Student: The target is a response regulator from Nocardioides, possibly just one domain of it: MVNTLVVDDDVDVLEFVAALLGRAGHEVTTSVNGLEAFDLLLAEDFDLCVLDHELPGLTGLEIAGAFRESGKTTRFVLVSGLTRLKLEGAEPIHEFVRKPFDPDQFLKIVKELLAT

The starting binder is a nanobody, numbered sequentially along its chain: QVQLVESGGGLVQPGGSLRLSCAASGFTLSNYVMSWVRQAPGEGFEWVSSISRDGKVIDGDSAKGRFTTSRDDAKNTLYLQMSNLQPEDTGVYYCATVNSRRGRPPTYSWGQGTQVTVSS

Co-folded model of the target and the binder:
């Protein structure tokens, strides 16, 4: 069972991604807020975090960057309408997925990331 | 019932120091991740720092080099020692925690906040 946190303040995107990963066998926790999401990442052990960049509280890059100091090994997929070149400090992010995205391609990216 | 009460705010001059306290009741602080967040007038919330259950502190950019977060388990109290305060540090400071339970949405608990005003 893959424990996954999905973070997006757009409830429609959040529900869509959560359902998609749930059907793929993930145990999904959701959050609409970057502050809540960061504290959840510290409090629980997640295998994967699917993370929007533009969040209230902390941005996606701020979360991933600060999380590196935790010593935990959660893998991050950043989902954003922004291009990779506009996301300075993206090194903590393992994969980047641009919105809008193809659901089958998204699942393939996640599966391949977790296989390593 | 989980309750968080912040105190120690006040009016200080630039360069000054304050120590904020967050007294917890209804739960043991060291069993939870705790955070300081702040809100300047007319702005959104800004993360200041978090402390893990085992006591490891992770600072936000605003806190690095100036603020120190600590926890006194015997008093069940979280602290924020602030130094070299500047006008941009003005705002309401909150302590917060997340309660995550299996099969349920997480809940995020906040105190009422304590006002910090840095006046030039």
């Amino acid at each position: 069972m893959v424990n996954t946190l999905v973070v997006d303040d757009d409830v429609d995107v959040l529900e869509f991604v959560a359902a998609l990963l749930g059907r793929a066998g993930h145990e999904v926790t959701t959050s609409v807020n970057g502050l809540e999401a960061f504290d959840l990442l510290l409090a629980e052990d997640f295998d994967l975090c699917v993370l929007d960049h533009e969040l209230p509280g902390l941005t996606g890059l701020e979360i991933a960057g600060a999380f590196r100091e935790s010593g935990k090994t959660t893998r991050f997929v950043l989902v954003s309408g922004l291009t990779r070149l506009k996301l300075e400090g993206a090194e903590p992010i393992h994969e980047f997925v641009r919105k809008p995205f193809d659901p089958d391609q998204f699942l393939k990216i996640v599966k391949e990331l977790l296989a390593t | 019932q989980v309750q968080l009460v912040e105190s120690g705010g006040g009016l200080v001059q630039p360069g000054g120091s304050l120590r904020l306290s967050c007294a917890a009741s209804g739960f043991t602080l060291s069993n939870y991740v705790m955070s300081w967040v702040r809100q300047a007038p007319g702005e959104g919330f800004e993360w200041v720092s978090s402390i893990s259950r085992d006591g490891k502190v992770i600072d936000g950019d605003s806190a690095k080099g100036r603020f120190t977060t600590s926890r006194d388990d015997a008093k069940n109290t979280l602290y924020l020692q602030m130094s070299n305060l500047q006008p941009e540090d003005t705002g309401v400071y909150y302590c917060a925690t997340v309660n995550s339970r299996r099969g349920r949405p997480p809940t995020y608990s906040w105190g009422q906040g304590t006002q910090v005003t840095v006046s030039s």

Where do they meet?

Tutor: Mainly on two target helices, one running through L35, E36, F38, D39, L40, L42 and A43, the other through A66, E69 and S70. The site mixes hydrophobic side chains with acids, and the binder covers it with all three CDRs and framework residues such as W47. Every structure and outcome here is a computed prediction, not a measurement.

Student: What does V98A do in the binder's CDR3?

Tutor: The calculation strongly disfavors it. V98 rests against the target's D39 and L40, and with alanine there is no reliable pose. Losing the methyl groups probably leaves a gap over that helix.

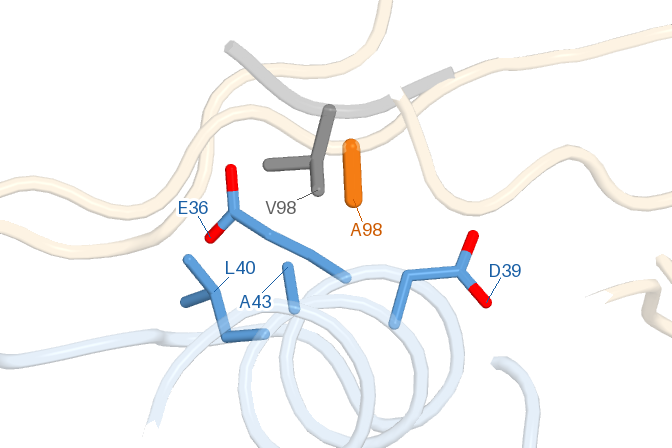
V98A overlaid on the earlier pose, with the old side chain gray, the new one orange and target residues E36, D39, L40 and A43 blue. Only one of the repeated predictions is pictured each time, with dashes for its possible hydrogen bonds; the discussion ignores those that don't recur across predictions.

Student: And R53P + K56R in CDR2?

Tutor: This mutant ranks far lower. R53 and K56 hydrogen-bond to the backbone of target A43 and E69, respectively, but the mutant cannot be placed with confidence. Proline removes a donor and arginine alters the reach, so either could be responsible.

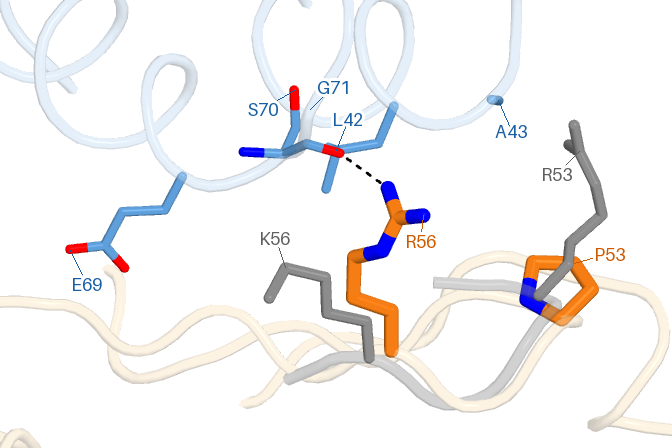
R53P + K56R near target L42, A43, E69 and S70.

Student: What about V33T in CDR1?

Tutor: It is heavily disfavored. V33 sits against the target's D39, L42 and A43, and with threonine the binding mode becomes uncertain. The shapes are alike, which suggests that a hydroxyl is unwelcome in this partly hydrophobic spot.

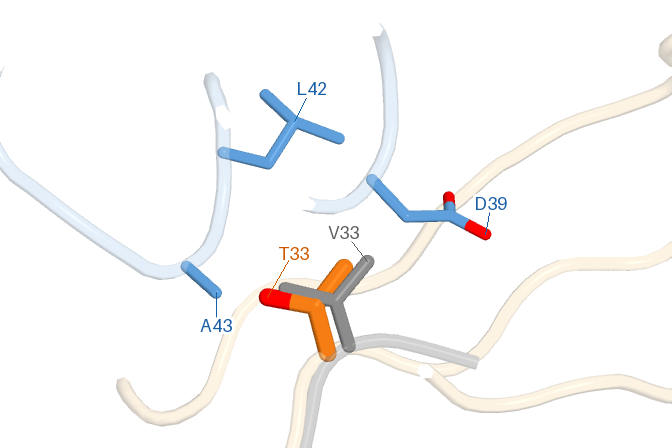
V33T beside target D39, L42 and A43.

Student: How does Y108R fare in CDR3?

Tutor: It ranks higher and becomes the running best. The tyrosine lies against target L35, E36 and D39, hydrogen-bonding to D39. Arginine keeps the packing on L35 and E36 and makes a salt bridge with D39, while binder R102 gains one with target E27. A long, positive side chain plausibly suits this acidic surface.

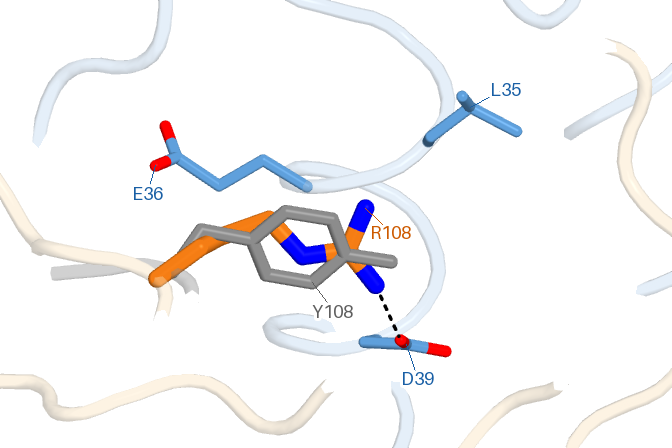
Y108R with target L35, E36 and D39.

Student: With R108 in place, what about S100P + P105G?

Tutor: The pair ranks much lower, with no dependable pose. Binder S100 touches target E44, while P105 has no lasting contact. Adding one proline and removing another could reshape CDR3, but the effects can't be separated.

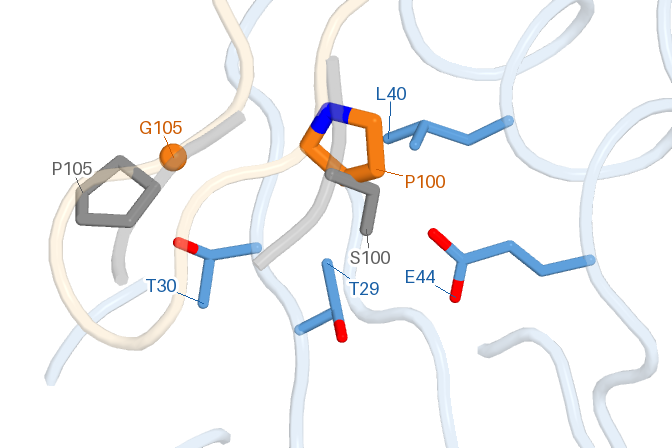
S100P + P105G near target T29, T30, L40 and E44.

Student: And R102H, in the same loop?

Tutor: The calculation disfavors it by a wide margin. Histidine still lies against target E27, but a hydrogen bond replaces arginine's salt bridge. Since histidine is shorter and mostly neutral, the charge pairing seems to matter.

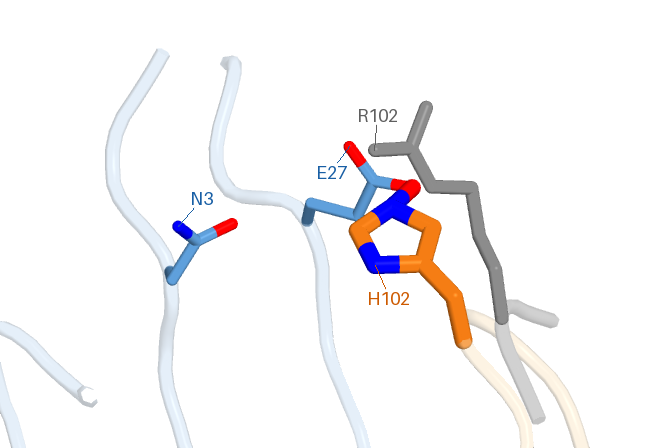
R102H beside target N3 and E27.

Student: What does T107V do further along CDR3?

Tutor: It falls far down the ranking. T107 only grazes target E36, yet the valine mutant has no trustworthy placement. So faint a contact doesn't explain the result.

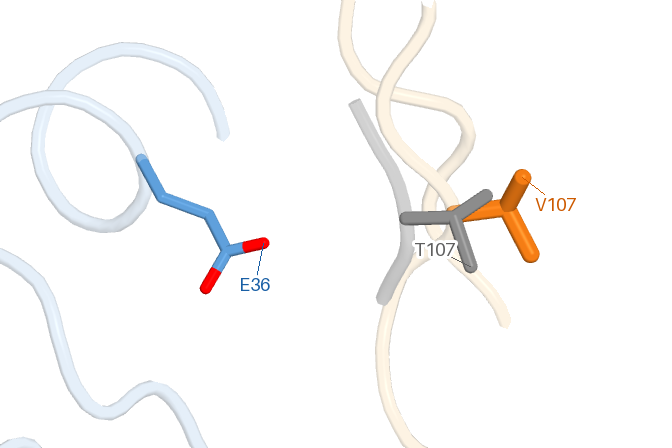
T107V next to target E36.

Student: How about I58L in CDR2?

Tutor: That is strongly disfavored. I58 spans both helices, touching target F38, L42, E69 and S70, and leucine leaves the pose unresolved. The two are isomers, so the fit probably depends on where the side chain branches.

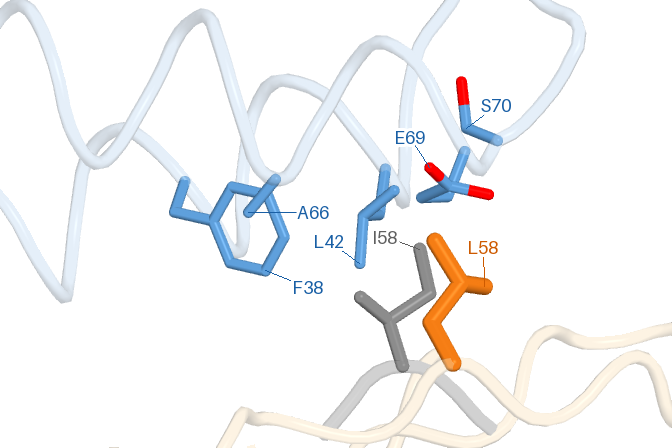
I58L among target F38, L42, A66, E69 and S70.

Student: And P106K in CDR3?

Tutor: It ranks far below the running best. P106 nestles against target E36 and L40, and no convincing complex emerges with lysine. A nearby acid is evidently not enough, perhaps because proline's compact ring both covers L40 and steadies the loop.

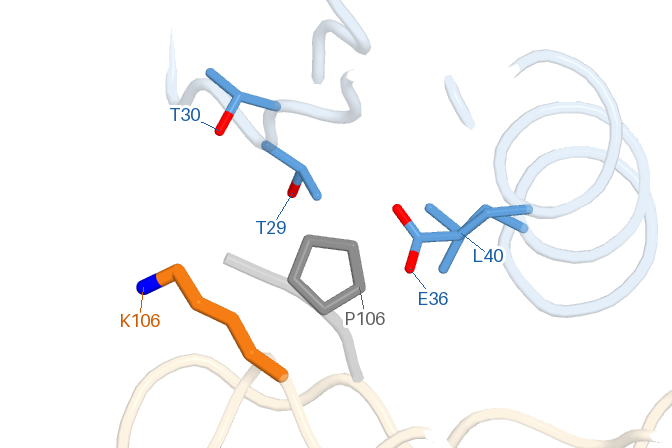
P106K overlaid on the earlier pose, near target T29, T30, E36 and L40.

Student: What happens with V33H in CDR1?

Tutor: The calculation heavily disfavors it. Valine's contacts with target D39, L42 and A43 give way to an uncertain pose. Histidine is both larger and more polar, and together with threonine it suggests a need for a small, nonpolar side chain.

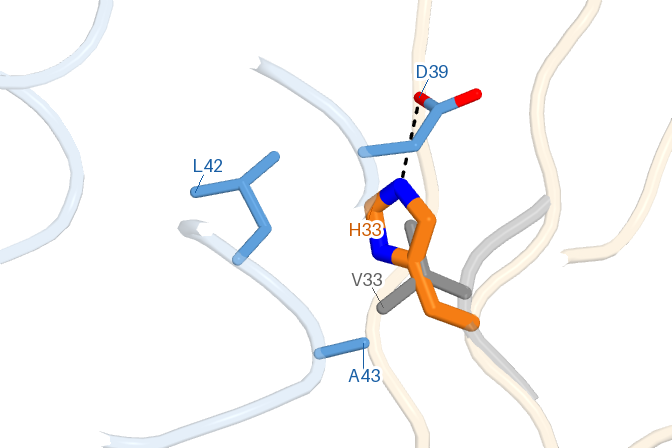
V33H against target D39, L42 and A43.

Student: What about K56T + R108E?

Tutor: This mutant ranks much lower and has no reliable placement. Threonine may be too short for K56's hydrogen bond to the target's E69 backbone. Glutamate replaces R108's salt bridge partner for D39 with a like charge, so repulsion is plausible, though neither change is isolated.

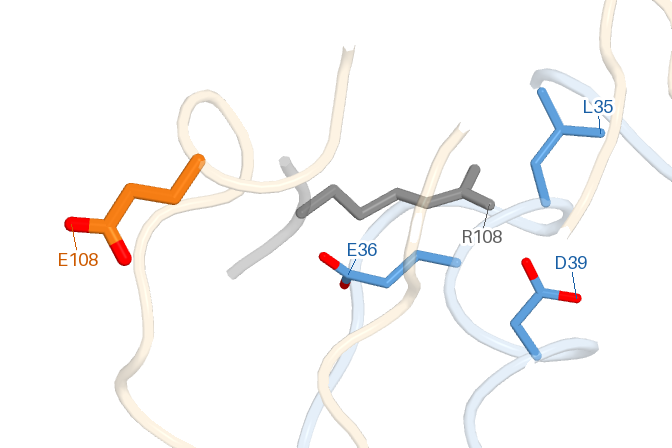
R108E overlaid on the earlier pose, with target L35, E36 and D39.

Student: And R53L + P106S?

Tutor: Together they are strongly disfavored. Leucine loses R53's packing and backbone hydrogen bond at target A43, with nothing steady in return. Serine stays against L40 and trades proline's packing on E36 for a hydrogen bond, while binder S100 loses target E44. The new bond apparently doesn't offset the losses.

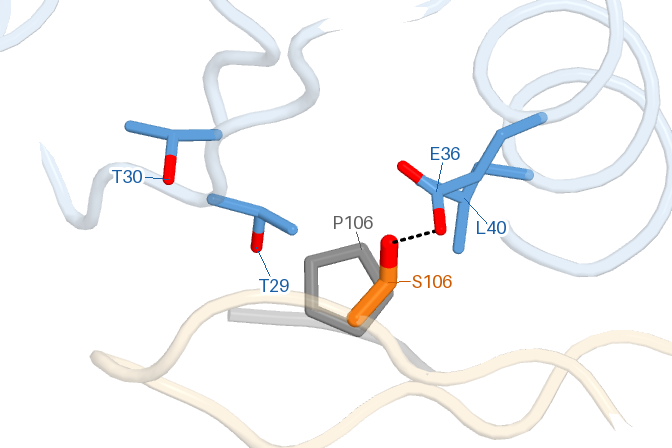
P106S near target T29, T30, E36 and L40.

Student: How does I58K + P105N do?

Tutor: It ranks far lower, and the complex is poorly defined. Lysine brings a charge to where I58 meets target F38 and L42, which could be costly. P105 has no steady contact to lose, but replacing it may loosen CDR3.

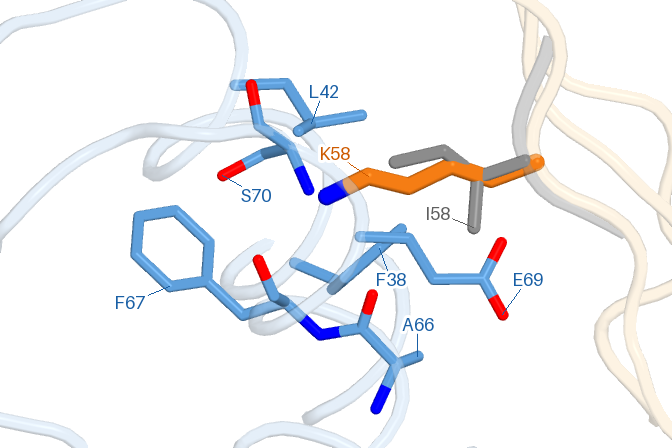
I58K overlaid on the earlier pose, among target F38, L42, A66, E69 and S70.

Student: What about P105G + R108F?

Tutor: The calculation disfavors this pair sharply, finding no credible pose. Phenylalanine can form neither arginine's salt bridge nor tyrosine's hydrogen bond to target D39. Glycine may also make CDR3 too flexible, so the cause stays open.

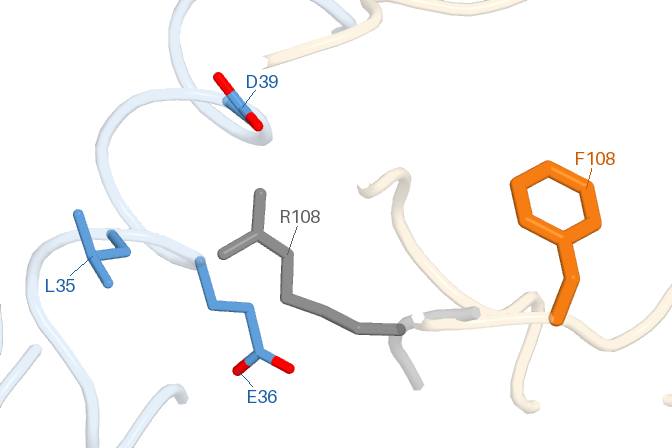
R108F overlaid on the earlier pose, beside target L35, E36 and D39.

Student: And I58Y + R108K?

Tutor: That ranks lower. Y58 keeps isoleucine's contacts with target F38, L42, E69 and S70, but K108 merely brushes L35, E36 and D39, without the salt bridge. Binder K64 and R102 also lose their bridges to E69 and E27, and binder D61 comes close to the like-charged target E62. Weaker charge pairing may explain the drop, whichever change drives it.

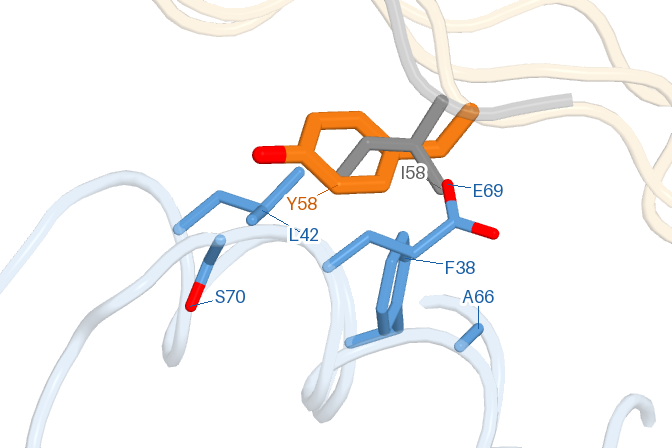
I58Y with target F38, L42, A66, E69 and S70.

Student: What does R102P do in CDR3?

Tutor: It is heavily disfavored, and its position on the target is unclear. Proline cannot supply R102's salt bridge with target E27, and it constrains the backbone. As with histidine, losing the positive charge is a likely cost.

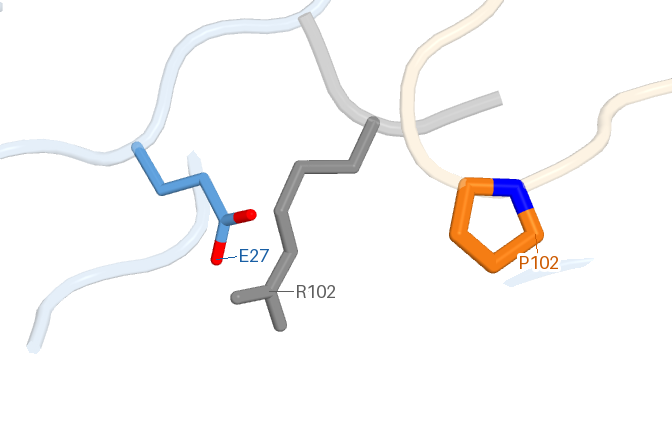
R102P overlaid on the earlier pose, near target E27.

Student: And S100H in that loop?

Tutor: The calculation favors it, so it joins R108 in the running best. Serine touches only target E44. Histidine keeps that contact, adds a hydrogen bond to it, and reaches T29 and L40. Its ring seems to fill spare room while offering the acid a polar partner.

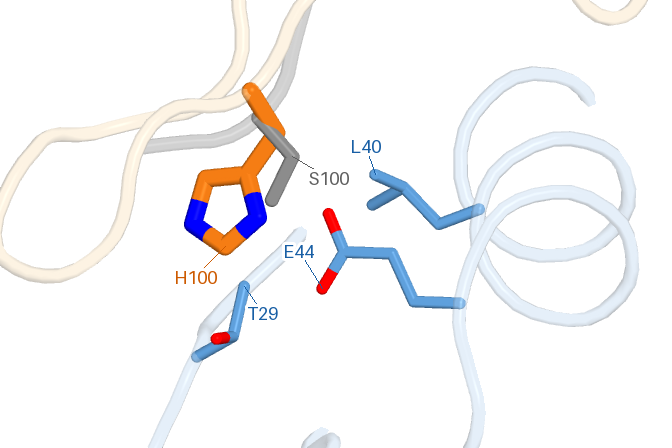
S100H among target T29, L40 and E44.

Student: What about S52Q + A96Y, in CDR2 and CDR3?

Tutor: This mutant ranks higher, and both changes are kept. S52 scarcely reaches target L42, whereas glutamine lies against L42 and S70 and hydrogen-bonds to the S70 backbone. A96 has no steady contact, but tyrosine meets L35 and hydrogen-bonds to the E36 backbone. Binder R108 gains a salt bridge with E36, while binder S35 and S50 lose their hydrogen bonds to D39. The extra reach appears to outweigh those losses, though the credit can't be divided.

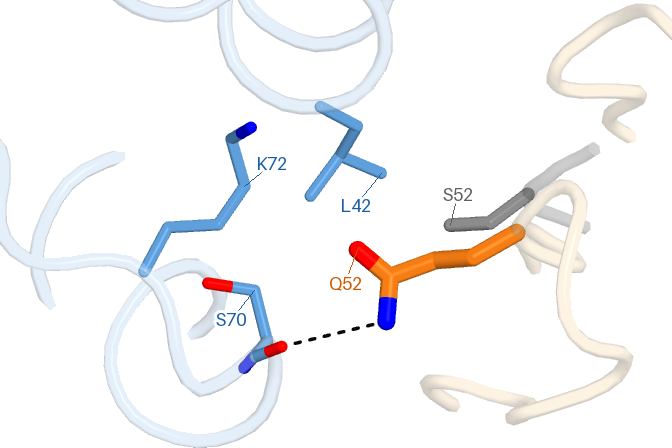
S52Q beside target L42, S70 and K72.

Student: Which design is best overall?

Tutor: The one carrying S52Q + A96Y + S100H + Y108R, which ranks far higher than the start and has a confidently predicted interface: QVQLVESGGGLVQPGGSLRLSCAASGFTLSNYVMSWVRQAPGEGFEWVSSIQRDGKVIDGDSAKGRFTTSRDDAKNTLYLQMSNLQPEDTGVYYCYTVNHRRGRPPTRSWGQGTQVTVSS

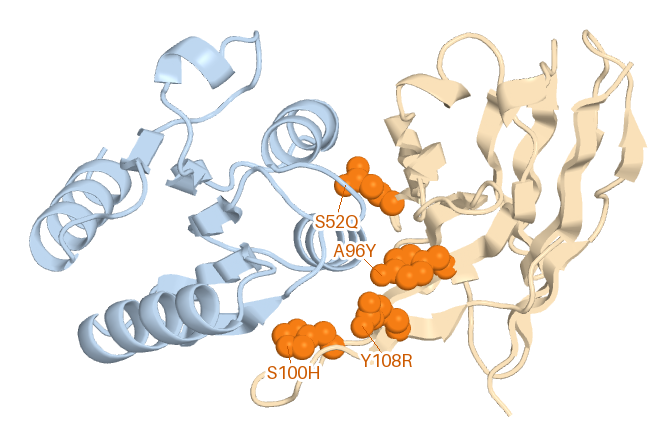
The whole final complex, with the target pale blue, the binder pale orange and the side chains that differ from the start as orange spheres.

Student: So what does this target want from a binder?

Tutor: The predictions favor close-fitting, nonpolar side chains over the helices: V33 on target L42 and A43, I58 on F38 and L42, and V98 and P106 on L40. Framework W47 also covers L35 and F38, though it is never varied.

Around that core, they favor partners for the target's acids: arginine at 108 by E36 and D39, arginine at 102 for E27, and histidine at 100 for E44. Binder K64 pairs with E69 as well. Long side chains that hydrogen-bond to the target's backbone feature too, namely R53 and the jointly introduced Q52 and Y96.

They disfavor polar residues at 33, shrinking V98, rebranching I58, lysine at 106, valine at 107 and removing the charge at 102. Mutants that replace R53, K56, P105 or R108 also rank lower, but each has a second change, so those warnings are less certain.